# Fitting a Helical Minibinder to an OmpR Family Response Regulator

A surface that mixes nonpolar side chains with acidic and basic ones poses a chemical problem: a binder must cover the nonpolar groups without cutting the charges off from water or a partner. The target here, a DNA-binding response regulator of the OmpR family, presents such a surface.

Target sequence: MQDAPIILVIEDDRDLQMMVEDALRDGGYEPAIAGSGEEALTLLKAFRTKYSALVTDIRLLGRLDGWRVARGAREIDPSFPVLYITGGGGDEWPTRGVPDSVLLNKPFSPDELVAAVAKLLENAA

The binder has 79 residues and meets the target with two helices and the loop between them.

Starting design: PPSPESEELSRALRRLRRRYARKIVRKVLEELAEEEEEAEEEGEPLSDDEFERRQLALVDLYSAEYRRAEAELRRSFAQ

Co-folded model of the target and the binder:
Amino acid sequence: MQDAPIILVIEDDRDLQMMVEDALRDGGYEPAIAGSGEEALTLLKAFRTKYSALVTDIRLLGRLDGWRVARGAREIDPSFPVLYITGGGGDEWPTRGVPDSVLLNKPFSPDELVAAVAKLLENAA
Amino acid sequence: PPSPESEELSRALRRLRRRYARKIVRKVLEELAEEEEEAEEEGEPLSDDEFERRQLALVDLYSAEYRRAEAELRRSFAQ
Repeated sequence: MQDAPIILVIEDDRDLQMMVEDALRDGGYEPAIAGSGEEALTLLKAFRTKYSALVTDIRLLGRLDGWRVARGAREIDPSFPVLYITGGGGDEWPTRGVPDSVLLNKPFSPDELVAAVAKLLENAA
Repeated sequence: PPSPESEELSRALRRLRRRYARKIVRKVLEELAEEEEEAEEEGEPLSDDEFERRQLALVDLYSAEYRRAEAELRRSFAQ
């Protein structure tokens, strides 16, 4: 069995976490949930080749927001695929988003999420 | 198809990575919290850049044990 691409997801909302996990698995991806930006960046640095992409909410409860985690991911791997999820703050994306990232506005369907991730990974190939 | 030895190595590596992922995250976040508390008590709270720099340095520190364990595990399967 080929290993599914592992998608690191940072989302504070438990209901949305569950929807994202189910959607990604249905789309042929393996979700890995991080409870904070700090946890995600730790995992990205420690296991840099394990993850295929980052899906992050822009606004996070911890010290690091999605903007900073994405920059950190790109310092580790300059082309690392990043998808931002926003319920607000998306108007800053043109200036604060890492290059060639994708933005997905809440609310979104499971199909929209999977399509965005697929597009993101196609562009990185 | 992968050999039984290759599949056994893959399973062992996944188990090792899962164990160290929990350990590294715990140690890094615990130490960051302590450093943040100490800096705040000294009246010099960490800036966002300093926090991120310290976090990445702590990851390097606590990942060293994992990298050695991974290398040892791979050697145990090598011909």

All structures and outcomes are computed, so each verdict on binding is a prediction from a modelled interface rather than a measurement. Each candidate carries one or more replacements in the template, which is the best design so far.

## 1. Candidate V28Q

Binder Val28, in the first helix, rests against target Thr42. V28Q is predicted to weaken binding greatly. The candidate has no reliably modelled position on the target, so its contacts are unknown. A longer, polar side chain may fit poorly where valine meets threonine.

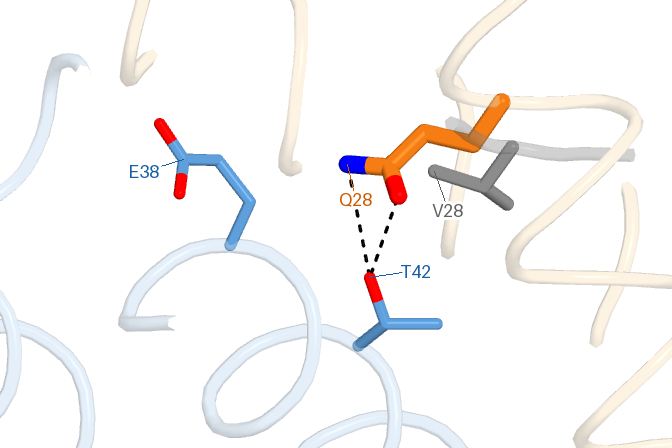
V28Q near target Glu38 and Thr42, with the old side chain gray, the new one orange and target residues blue. Here and below, any dashes link polar atoms that lie close in one sampled model; the text counts only contacts that most of the models share.

## 2. Candidate I24T, F51Q, L56Q

Binder Ile24 touches target Ala46 and Phe47. In the second helix, Phe51 meets target Glu38, Arg63 and Leu64, while Leu56 meets target Leu41 and Lys45. Predicted affinity after these replacements stands far below the template's. No dependable complex emerges. Lost nonpolar packing is a likely cause, although no single replacement can be blamed.

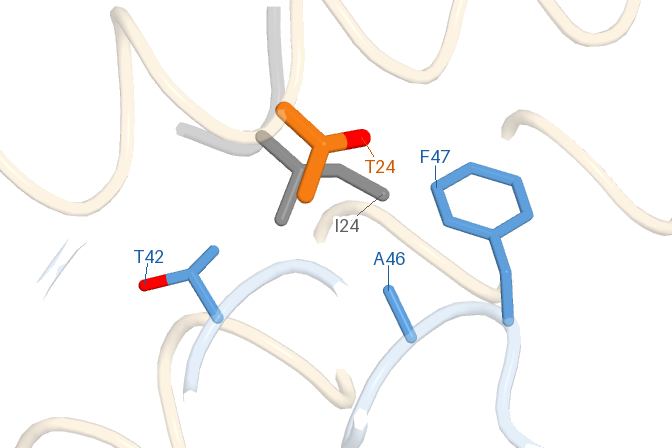
I24T beside target Thr42, Ala46 and Phe47.

## 3. Candidate R17W

Binder Arg17, in the first helix, lies against target Phe47. Against the template, R17W is predicted to give a better binder, and this candidate becomes the template.

Trp17 keeps that contact, reaches target Ile6, Glu30, Ala32, Lys50 and Tyr51, and hydrogen bonds to the tyrosine. Binder Ser10 and Arg14 also engage the target's N-terminal segment, while some second-helix contacts disappear. The broad aromatic ring probably covers this partly nonpolar patch more fully than arginine can.

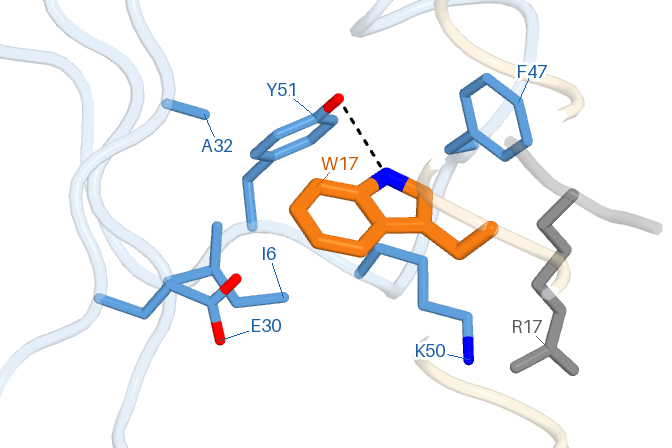
R17W among target Ile6, Glu30, Ala32, Phe47, Lys50 and Tyr51.

## 4. Candidate L46M

Leu46, in the binder's loop, hydrogen bonds through its backbone to target Arg63. The prediction for L46M is roughly affinity-neutral, and leucine stays. Methionine makes the same bond, which plausibly depends little on the side chain.

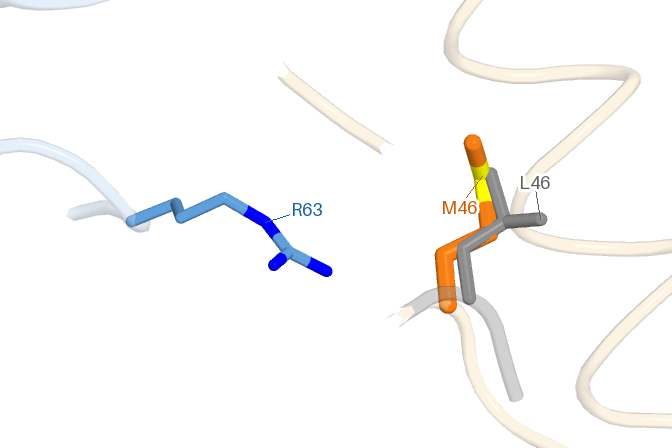
L46M beside target Arg63.

## 5. Candidate R14L

Binder Arg14, in the first helix, touches target Asp3 and Ile6, hydrogen bonds to the backbone of target Ala4 and forms a salt bridge with target Glu30. R14L weakens predicted binding and is dropped. Leucine only grazes Ile6, and binder Ser10 and Trp17 lose their hydrogen bonds to the target. This acidic neighborhood appears to suit a long, positive side chain.

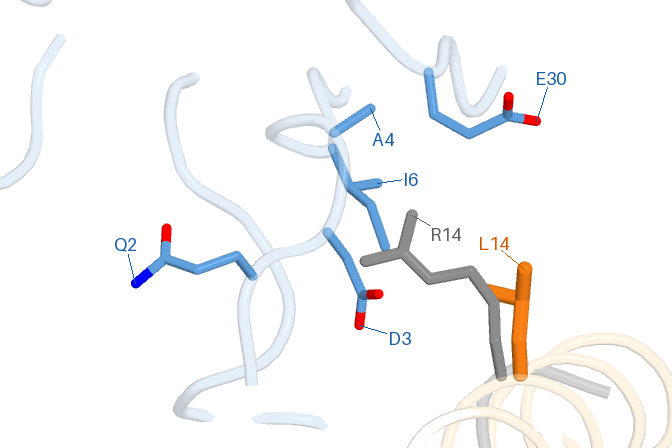
R14L near target Asp3, Ala4, Ile6 and Glu30.

## 6. Candidate S10N

Binder Ser10, early in the first helix, hydrogen bonds to target Asp3. Computed affinity after S10N stands about level with that of the template, which is retained. Asparagine merely brushes Asp3, suggesting that the serine bond contributes little.

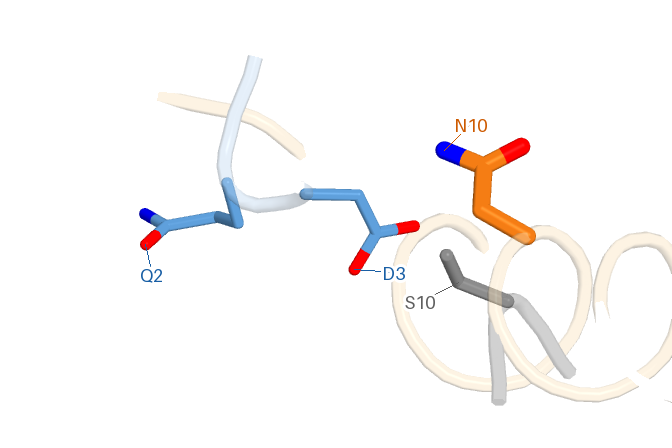
S10N near target Gln2 and Asp3.

## 7. Candidate R14M, Y20W, I24N

Along the binder's first helix, Arg14 pairs with target Glu30, Tyr20 skims target Phe47, and Ile24 presses against the same ring. Compared with the template, this candidate is predicted to be a far poorer binder.

Trp20 covers target Ala46 and Phe47, but Met14 keeps only target Ile6, and Asn24 has no lasting contact. Losing the charge at 14 and the packing at 24 may outweigh the added ring surface, though the effects cannot be separated.

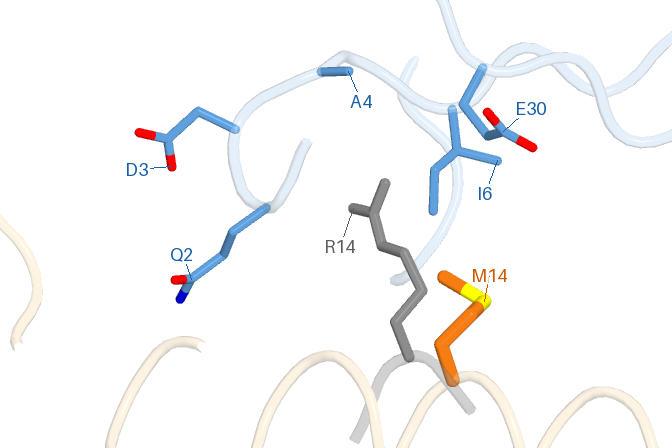
R14M near target Asp3, Ala4, Ile6 and Glu30.

## 8. Candidate E52Q, S63W, Y66D

In the binder's second helix, Glu52 forms a salt bridge with target Arg68, Ser63 grazes target Ala46, and Tyr66 leans on target Phe47. The set is computed to be strongly affinity-reducing.

Gln52 meets target Leu41 and Trp63 reaches target Ala46 and Phe47, while Asp66 holds no steady contact. Exchanging a ring for a charge near Phe47 is one plausible cost, and the bulk of tryptophan is another.

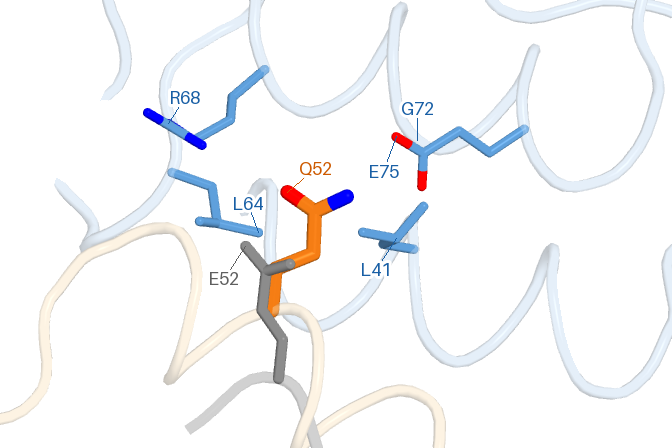
E52Q near target Leu41, Leu64, Arg68 and Glu75.

## 9. Candidate R14V, L29Y, V59F

Binder Arg14 reaches target Glu30 and the N-terminal segment, Leu29 lies on target Glu38 and Glu39, and Val59 sits among target Thr42, Lys45 and Ala46. Together, the replacements are predicted to weaken binding severely. The binder's placement is too uncertain to yield contacts. Crowding by the new rings could add to the loss of arginine.

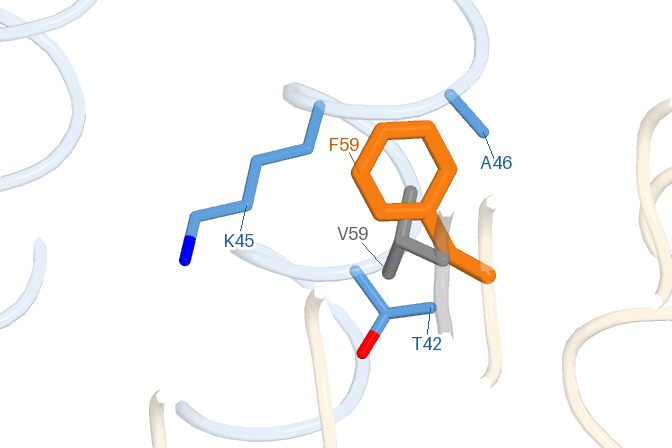
V59F beside target Thr42, Lys45 and Ala46.

## 10. Candidate R74K

Binder Arg74, late in the second helix, has no persistent contact with the target. Expected affinity after R74K is about equal to the template's, and arginine stays. Lysine is likewise unengaged, which probably explains the result.

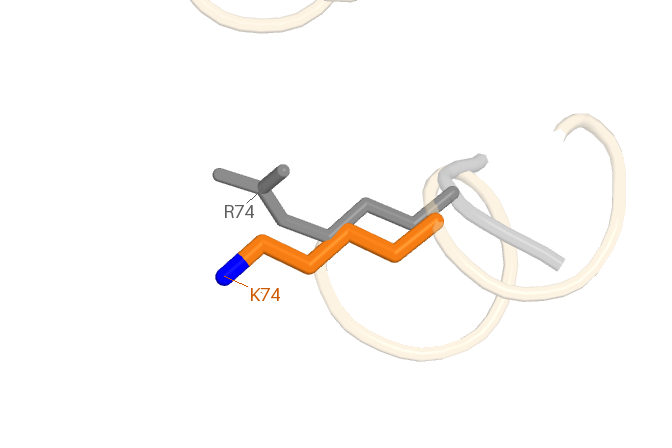
R74K, with no target residue close enough to draw.

## 11. Candidate R14V, R18A, E36A

Binder Arg14 and Arg18 form salt bridges with target Glu30, and binder Glu36 forms one with target Arg63. Against the template, these first-helix replacements are predicted to leave a poorer binder. None of the new residues holds a contact, and binder Trp17 loses target Glu30 and Ala32. The charge pairs seem useful collectively, but their individual shares are unresolved.

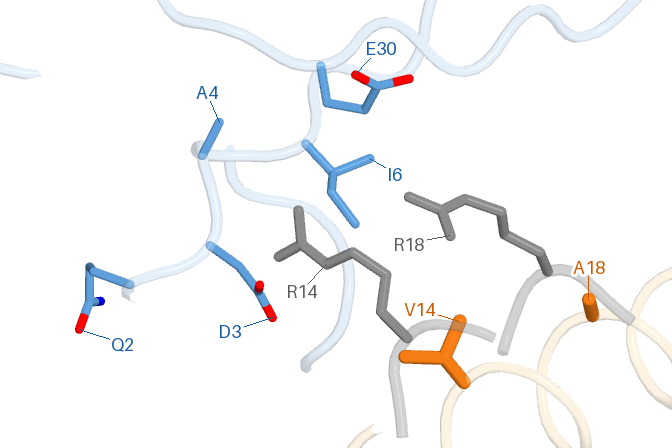
R14V and R18A near target Asp3, Ile6 and Glu30.

## 12. Candidate E52I

Binder Glu52 pairs with the positive charge of target Arg68. E52I is modelled as approximately affinity-neutral and is not kept. Isoleucine lies against target Leu64 and Arg68, and binder Asp49 takes up a salt bridge with that arginine. These gains may offset both the missing charge and some lost contacts near the target's N-terminus.

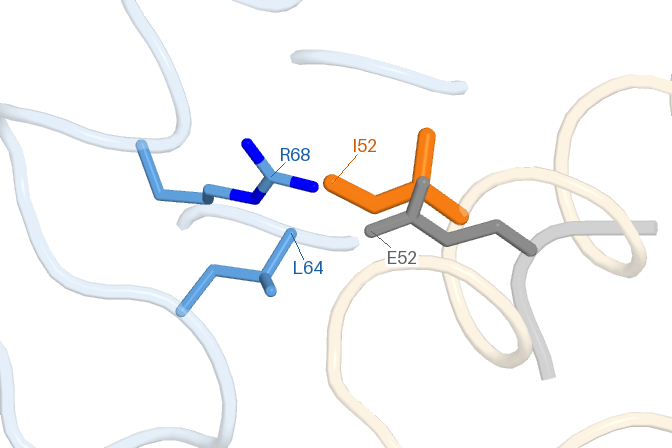
E52I beside target Leu64 and Arg68.

## 13. Candidate R74F

Binder Arg74 lies outside the interface and here gives way to an aromatic residue. R74F leaves predicted binding essentially as it is, and the template stands. Like lysine, phenylalanine finds no stable partner, so this position is probably too remote to matter.

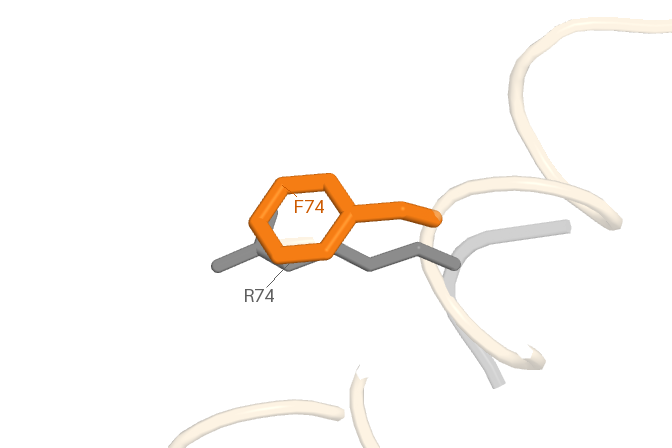
R74F, with no target residue near enough to appear.

## 14. Candidate I24L

Binder Ile24 rests on target Phe47. Predicted affinity after I24L falls below the template's. Leucine touches both Ala46 and Phe47 of the target, so local contacts do not explain the decline. Its different branching may shift the helix, since binder Ser10 and Arg14 lose some contacts near the target's N-terminus, although Arg14 gains a salt bridge with target Asp3.

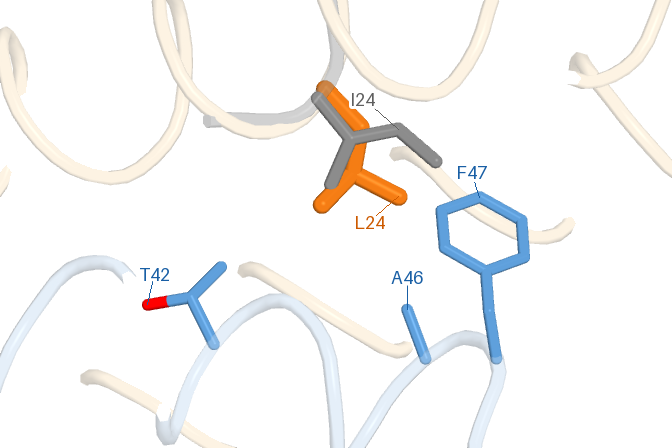
I24L beside target Thr42, Ala46 and Phe47.

## 15. Candidate W17Q

Binder Trp17 spans the target patch around Ile6, Phe47 and Tyr51. Relative to the template, W17Q is expected to make a poorer binder. Glutamine retains only target Phe47 and Lys50, and binder Arg18 loses its salt bridge with target Glu30. As with the original arginine, a flexible polar chain seems a weak substitute for a ring.

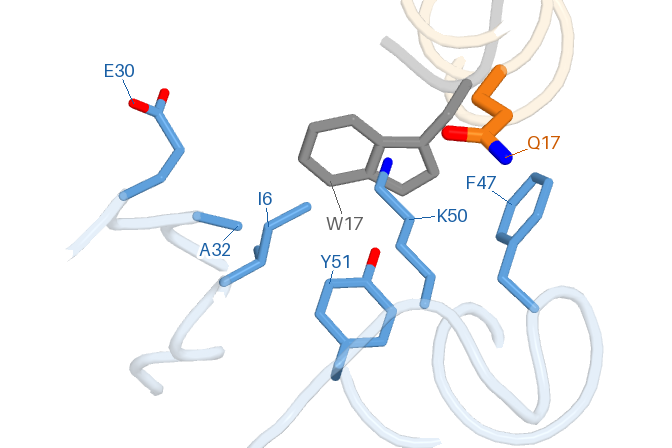
W17Q among target Ile6, Glu30, Phe47, Lys50 and Tyr51.

## 16. Candidate V59M

Binder Val59, in the second helix, nestles against target Thr42, Lys45 and Ala46. The prediction for V59M is strongly affinity-reducing. Methionine loses Thr42, and binder Trp17 loses target Glu30, modest changes for so large an effect. A need for a compact side chain would fit both this result and the candidate containing V59F.

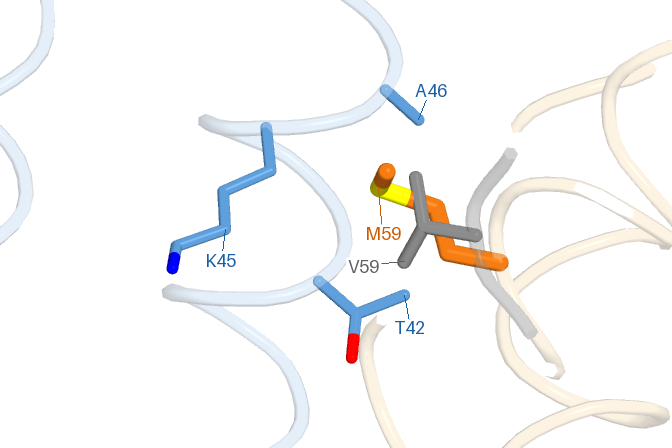
V59M beside target Thr42, Lys45 and Ala46.

## 17. Candidate V25I

Binder Val25, in the first helix, contacts target Glu39 and Leu43. V25I is computed to weaken binding, so valine stays. Isoleucine touches the same residues, leaving the loss unexplained, although there may be little room for an extra carbon.

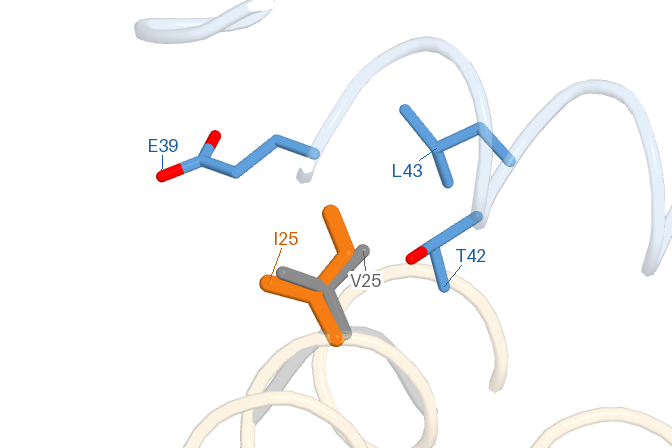
V25I beside target Glu39, Thr42 and Leu43.

## 18. Candidate F51S

Binder Phe51 lies across target Glu38 and Arg63. Modelled affinity after F51S stands about level with the template's, and phenylalanine is retained. Serine still touches Arg63, but the binder's loop and Asp48 lose their polar bonds to it. New packing elsewhere, including binder Tyr20 against target Phe47, may compensate.

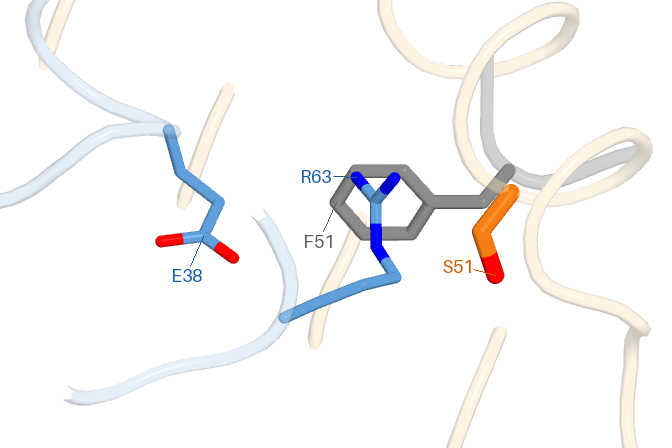
F51S beside target Glu38 and Arg63.

## 19. Candidate W17Y, D48E, Q55T

Binder Trp17 covers the patch around target Phe47 and Tyr51. In the second helix, Asp48 pairs with target Arg63, and Gln55 hydrogen bonds to target Thr42 and the backbone of target Glu38. Against the template, the combination is predicted to give a better binder, and all three replacements are kept.

Tyr17 retains target Ile6, Phe47, Lys50 and Tyr51, including the hydrogen bond. Binder Glu48 and Asp49 form salt bridges with target Arg68, and binder Tyr20 settles onto Phe47, while Thr55 only skims glutamine's former partners. Preserved aromatic packing with rearranged charge pairs may explain the gain, but no replacement can be credited alone.

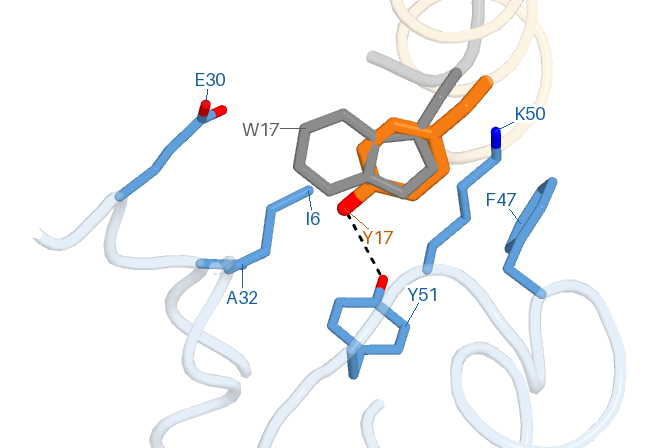
W17Y among target Ile6, Phe47, Lys50 and Tyr51.

## What the predictions favor

The best design is candidate 19, which differs from the start by R17Y, D48E and Q55T and is predicted to bind far better.

Final design: PPSPESEELSRALRRLYRRYARKIVRKVLEELAEEEEEAEEEGEPLSEDEFERRTLALVDLYSAEYRRAEAELRRSFAQ

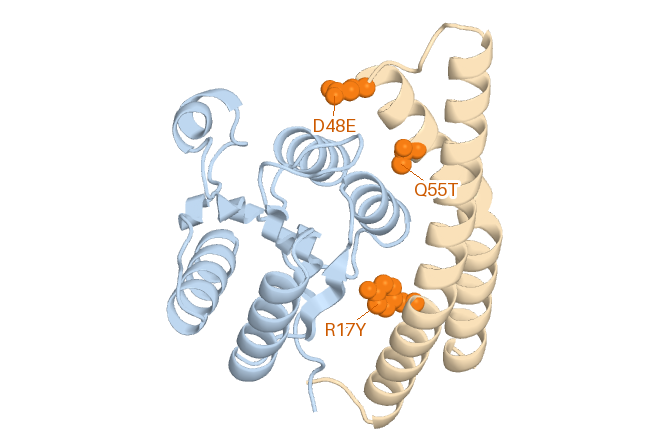
The final complex, with the target pale blue, the binder pale orange and the side chains that differ from the start as orange spheres.

The predictions favor an aromatic residue able to hydrogen bond at binder position 17, facing target Ile6, Phe47, Lys50 and Tyr51. They also favor arginine at position 14, near target Asp3 and Glu30. Along the target helix from Glu39 to Ala46, and at the adjoining Phe47, shape appears to matter as well as hydrophobicity: the preferred binder residues are the β-branched Ile24, Val25, Val28 and Val59.

In the final model, binder Tyr20 and Tyr66 add packing around target Phe47, and acidic binder residues meet target Lys45, Arg63 and Arg68, though none of these contacts is individually shown to be necessary. Binder positions 10, 46, 51, 52 and 74 tolerate the single replacements tried. The predictions argue against removing the ring at 17 or the charge at 14, and against making the residues at 24, 25, 28 and 59 longer, more polar or differently branched.